An aspartate on a surface loop gives a negative charge to this site on the DUF4365 domain-containing protein of Acinetobacter. The rest of the site mixes hydrophobic and polar residues, nearly all on loops. The starting design is a helical minibinder of 68 residues.

Target sequence: MIVKIYHITNISMEMDENQKKEQFSKAFVCAVSAQSGLRADPITVDDDSIDLIIRGRNFTGIFRNPQIDIQLKCTSSDNGDKDYLTFVLPIKNYNDLRGTNLSTPRYLFVLVVPNNCKDWLTHENEFSTIKHCCYYYSLIDHPETTNKTNITLRIPRTQKLTSESMIKLLEDASNGLTIGLRS

Starting binder sequence: SKMKKFIKDYERKIEEAIELIKKLGKEKTQKRYNELRREVVKLLEKANKKEKKELYKIWAKVVKQRMQ

Folding the sequences together gives this model.
């Protein structure tokens, strides 16, 4: 039997799993933004851990055209319990998203997808389905940490990203607020 | 009502903070500002629709002061 491992060294031209997750989660957020009447703009330079900017117009708060900055994560690991998603965030992202000295509200968005990529988007006779949910989380009141690698977050599952909740995040931004459920 | 009293007390706190910001600047008053931000978030969670509009108006005063 010839060892086929060496023939497998041909590099696949398709995206790897992490690249697929990045593209898919951006598409999900863009779809929610479009449904919300909000503009989602990808960031080409990611020095501040921001993947997307969401922009609104004609809001009624202090800031007529609010903006929020998004770090976007996609995971197939649906850890935690019925009330909380447990998510491990790299320290660089934690440090870039946390704190109150930021001019623009920052949120972590976490899209949870099935383990099998074929189940991320399914096509039925009358509709299509994306699985599962995306959750939003603010680190505004989170402290500095001595952790070197990562930090574990408990993200309330009530903080689902929908067209309605995305509009509320922009409404809060227009009023000079950043909202999250954590203490 | 109890919420009406909380809003009136909150408005007093906001007016005091505005004067402090005028005197000391936004950098030296940032801690107080963030305390008031956390307080209004808690009040907004309990407020009805009319009360929320009032709270946003009160909060806006200190946000506008910091922008100057």

On the binder's second helix, Arg37 and Arg38 form salt bridges with that aspartate, Asp141, while Asn34 hydrogen bonds to target Thr100. Binder Val40 and Val41 rest against target Leu177 and Ile179, respectively. On the third helix, Tyr56 and Trp59 meet target Asn175 and Leu177, Ala60 and Val63 meet target Ile62, and Met67 meets target Phe63. Mutations always refer to the binder. Every structure and outcome here is computed rather than measured.

## Design 1: Tyr56Lys/Lys64Arg

Tyr56Lys/Lys64Arg is predicted to outperform the starting design. Lys56 keeps the tyrosine's contact with target Asn175 but gives up Leu177. Arg64 grazes target Ile62, whereas the lysine had no stable partner. These contacts do not explain the gain, and neither mutation can be credited alone. Both are carried forward in the current lead.

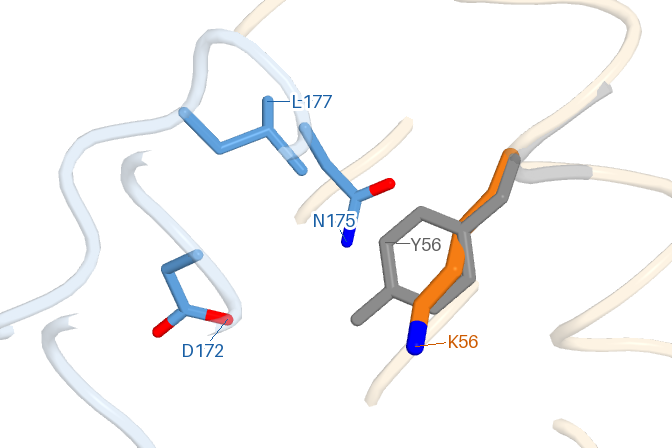
Tyr56Lys near target Asp172, Asn175 and Leu177, with the old side chain gray, the new one orange and target residues blue. Throughout, dashed lines are the polar contacts of just the one model drawn; the text goes by what most predictions agree on, which may be fewer bonds.

## Design 2: Gln30Arg

Grafting Gln30Arg onto the current lead leaves its predicted grip about the same. On the second helix, a hydrogen bond to target Thr100 gives way to a glancing contact with Asn101, suggesting that the bond contributes little. The mutation is not kept.

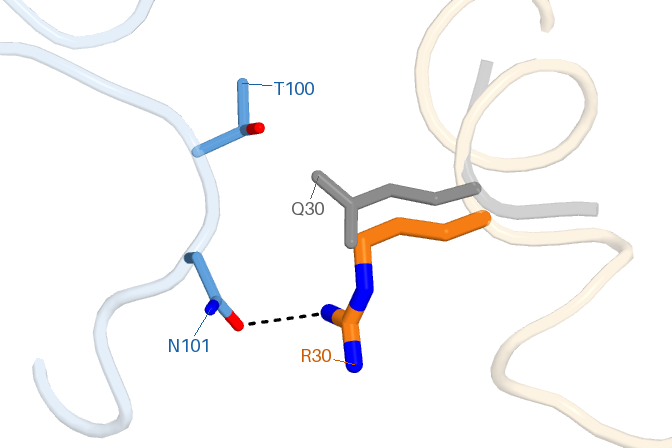
Gln30Arg beside target Thr100 and Asn101.

## Design 3: Tyr33Asn/Arg38Asn

Tyr33Asn/Arg38Asn is expected to weaken binding greatly. In the current lead, Tyr33 only brushes target Gly176, while Arg38 pairs with target Asp141. The variant cannot be placed reliably, so its contacts are unknown. Losing the salt bridge is a plausible cause, although the second helix also loses an aromatic ring.

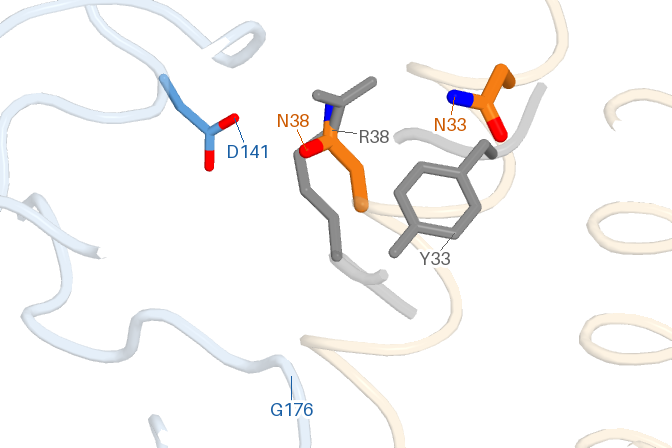
Tyr33Asn/Arg38Asn laid onto the current lead's pose, with target Asp141 and Gly176.

## Design 4: Asn34Trp

The binding prediction for Asn34Trp is a large loss. Asn34 sits against target Thr100 and hydrogen bonds to it, whereas the tryptophan variant has no dependable docking position. A bulky indole probably cannot fit where the small amide does.

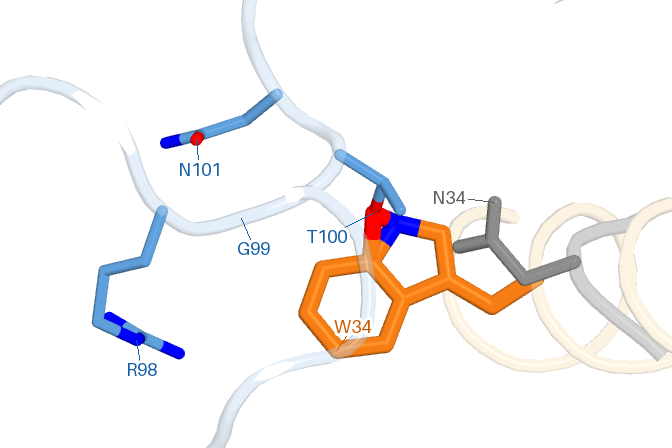
Asn34Trp beside target Arg98, Gly99, Thr100 and Asn101.

## Design 5: Arg38Val

Arg38Val underperforms the current lead in the prediction. Arginine lies against target Asp141 and offers it a complementary charge, but the short, neutral valine only skims target Asp141 and Arg182. This single change suggests that arginine's reach and charge are useful here.

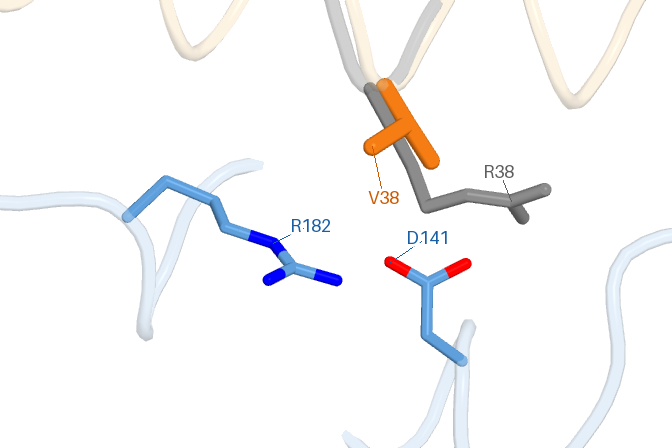
Arg38Val with target Asp141 and Arg182.

## Design 6: Val40Arg/Trp59Tyr

Adding Val40Arg/Trp59Tyr to the current lead sharply loosens its modelled grip. Beforehand, Val40 lightly touches target Leu177, while Trp59 covers that leucine and hydrogen bonds to the backbone of target Asn175. Afterward, no reliable arrangement emerges. Tyrosine may miss the indole's bonding geometry, or charged arginine may suit the leucine poorly.

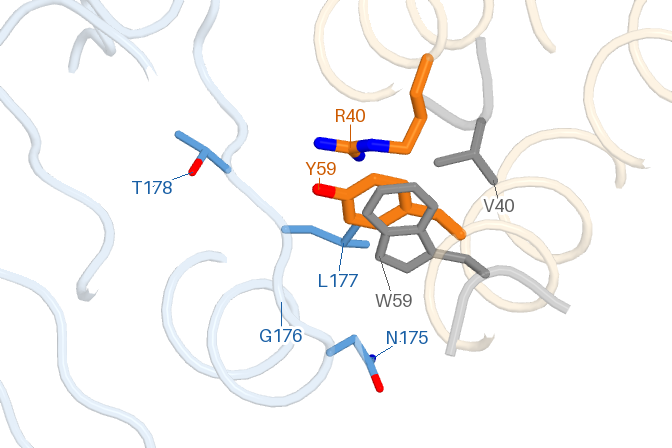
Val40Arg/Trp59Tyr with target Asn175, Gly176, Leu177 and Thr178.

## Design 7: Val41Trp/Trp59His

The expectation is that Val41Trp/Trp59His weakens binding severely. Val41 normally rests on target Ile179, and Trp59 engages target Asn175 and Leu177, but the variant's placement is uncertain. Histidine offers less hydrophobic surface than the indole it replaces, and tryptophan may crowd position 41. Either could be responsible.

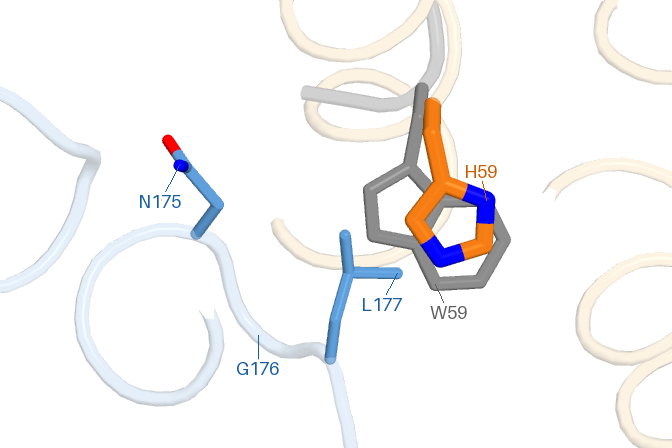
Trp59His with target Asn175, Gly176 and Leu177.

## Design 8: Gln30Met/Arg37Asp

For Gln30Met/Arg37Asp, the computed result is a large loss, with no trustworthy bound structure. In the current lead, Gln30 bonds to target Thr100, while Arg37 lies on target Ile140 and pairs with Asp141. Repulsion between two aspartates is a reasonable suspect, particularly as position 30 tolerates arginine, but the methionine's effect is not isolated.

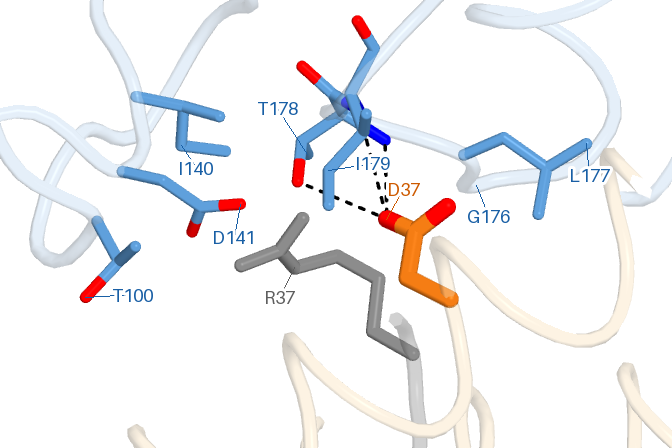
Arg37Asp among target residues including Thr100, Ile140, Asp141 and Leu177.

## Design 9: Glu45Gln/Ala60Ile

Glu45Gln/Ala60Ile is predicted to fall behind the current lead. Position 45, on the second helix, makes no lasting contact with either side chain. Position 60 leaves target Ile62 for Asn175. Elsewhere, binder Asn34 loses its bond to target Thr100, and binder Val63 loses a contact with target Phe63. The branched isoleucine may shift how the helices sit.

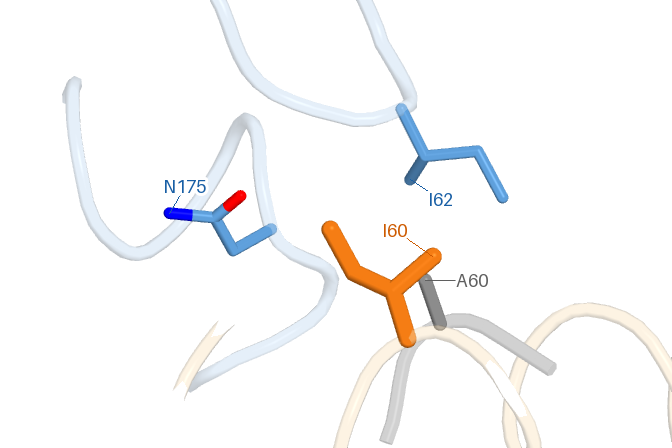
Ala60Ile with target Ile62 and Asn175.

## Design 10: Ala60Gln

Introducing Ala60Gln loosens the current lead's predicted hold. Glutamine trades alanine's packing on target Ile62 for a hydrogen bond to Asn175. Binder Met67 now reaches target Ile62, while binder Asn34 again loses its bond to target Thr100. A new hydrogen bond apparently does not repay the loss of a close fit.

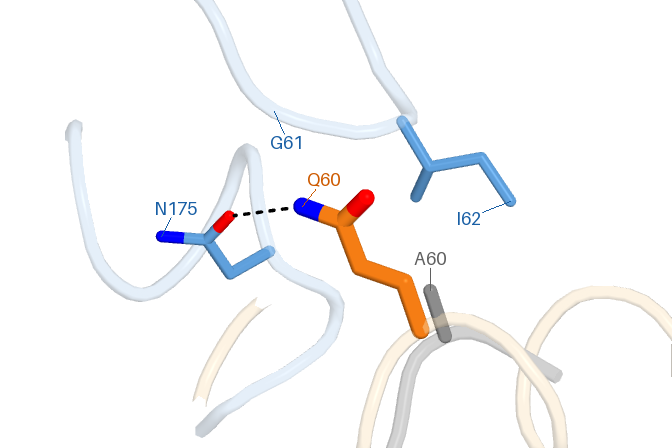
Ala60Gln with target Gly61, Ile62 and Asn175.

## Design 11: Gln30Arg/Val41Ala

Gln30Arg/Val41Ala is expected to leave binding essentially unchanged. Arg30 settles against target Asn101 instead of bonding to Thr100, and Ala41 falls short of target Ile179. Gains and losses may offset each other, or all may be small. Binder Asn34 loses its hydrogen bond here too, so that loss alone is unlikely to explain the previous two outcomes. The current lead remains Design 1.

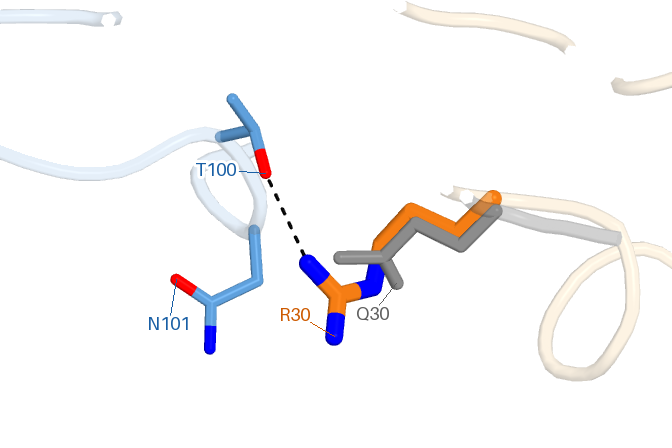
Gln30Arg with target Thr100 and Asn101.

## Design 12: Val41Ile/Glu45Phe

The binding prediction for Val41Ile/Glu45Phe is a gain. Ile41 preserves valine's contact with target Ile179. Where glutamate had no steady partner, Phe45 lies across target Ile179, Leu181, Arg182 and Ser183. The ring probably buries additional surface at the end of the target chain, although isoleucine may contribute as well. Both mutations join the current lead.

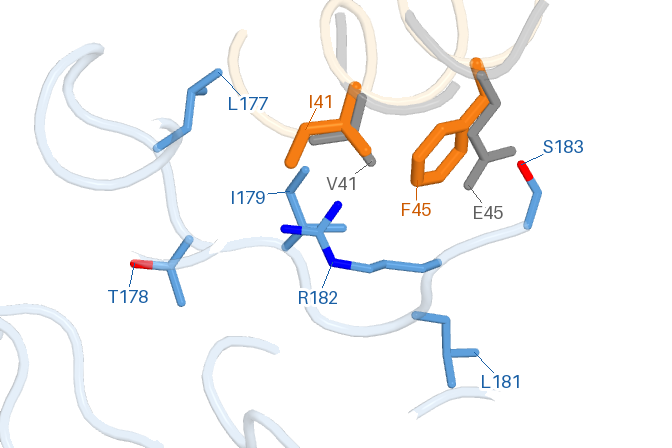
Val41Ile/Glu45Phe near target residues including Ile179, Leu181, Arg182 and Ser183.

## Design 13: Arg37Tyr/Trp59Asn

Arg37Tyr/Trp59Asn is computed to underperform the current lead by a wide margin, and no convincing complex results. Tyrosine lacks the charge that pairs with target Asp141, and asparagine lacks the ring that covers target Leu177. Both helices probably lose an anchor, but their shares of the loss cannot be separated.

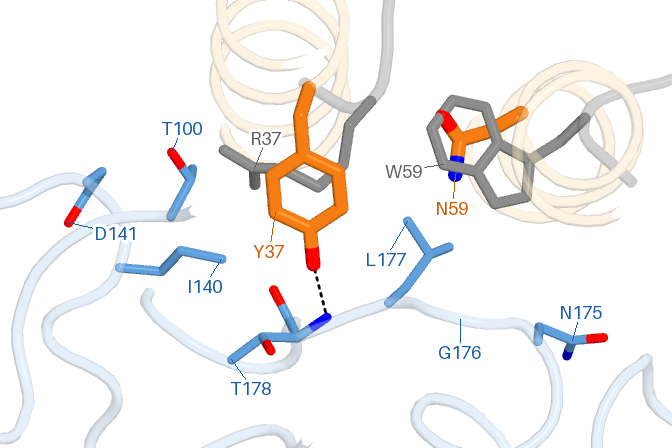
Arg37Tyr/Trp59Asn near target residues including Ile140, Asp141, Asn175 and Leu177.

## Design 14: Lys56Leu

Grafting Lys56Leu onto the current lead improves its predicted grip. Both side chains rest against target Asn175, so the contacts alone do not explain the change. Leucine may provide similar packing without the cost of partly burying a charge. The mutation is carried forward.

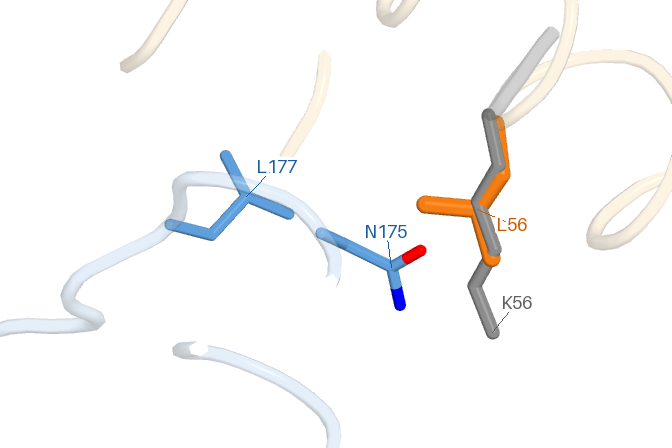
Lys56Leu with target Asn175 and Leu177.

## Design 15: Leu56Phe/Ala60Tyr

Leu56Phe/Ala60Tyr is expected to weaken binding drastically. Leu56 and Ala60 fit against target Asn175 and Ile62, respectively, whereas the variant cannot be positioned with confidence. Crowding at position 60 would agree with the isoleucine and glutamine results, though Phe56 may also interfere.

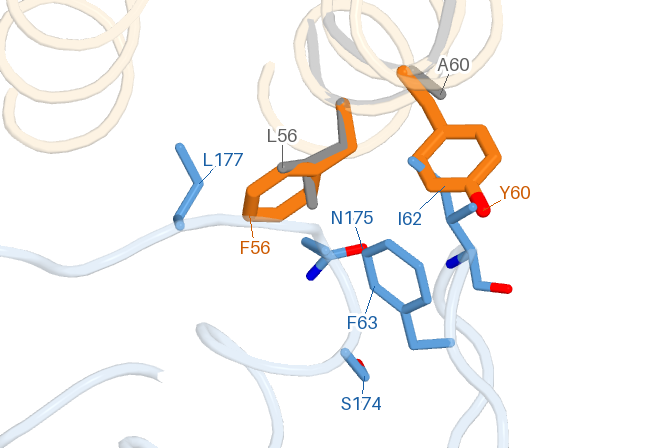
Leu56Phe/Ala60Tyr laid onto the current lead's pose, with target Ile62, Phe63, Ser174, Asn175 and Leu177.

## The resulting binder

Design 14 is the best overall, with predicted binding far better than at the start and a confidently modelled interface. It carries Val41Ile/Glu45Phe/Tyr56Leu/Lys64Arg.

Final binder sequence: SKMKKFIKDYERKIEEAIELIKKLGKEKTQKRYNELRREVIKLLFKANKKEKKELLKIWAKVVRQRMQ

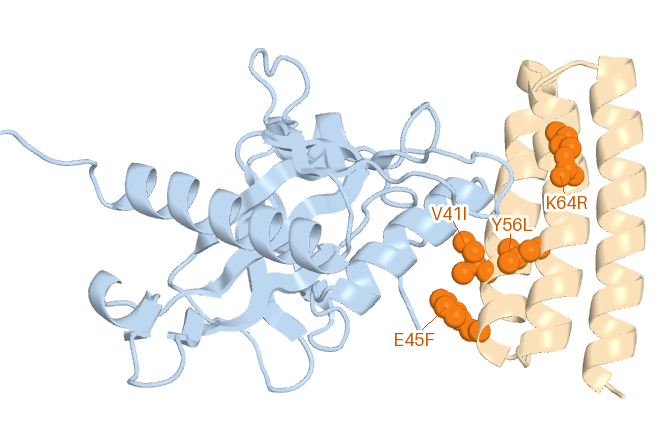
The final complex, with the target pale blue, the binder pale orange and side chains that differ from the start as orange spheres.

On the binder's second helix, the predictions favor arginines at 37 and 38 facing target Asp141, and a compact polar residue at 34 beside target Thr100. They also favor isoleucine at 41 together with phenylalanine at 45, over target Ile179 and the end of the chain. Position 30 accepts either glutamine or arginine.

On the third helix, they favor leucine at 56 against target Asn175 and a small alanine at 60 against target Ile62. Tryptophan at 59 appears worth keeping for its combination of packing and a backbone hydrogen bond, although it is only ever replaced alongside another mutation. Binder Val63 and Met67, never varied, supply hydrophobic contacts around target Phe63. The changes to avoid are those that remove positive charge opposite the aspartate, shrink the ring at 59, or add bulk at 34 or 60.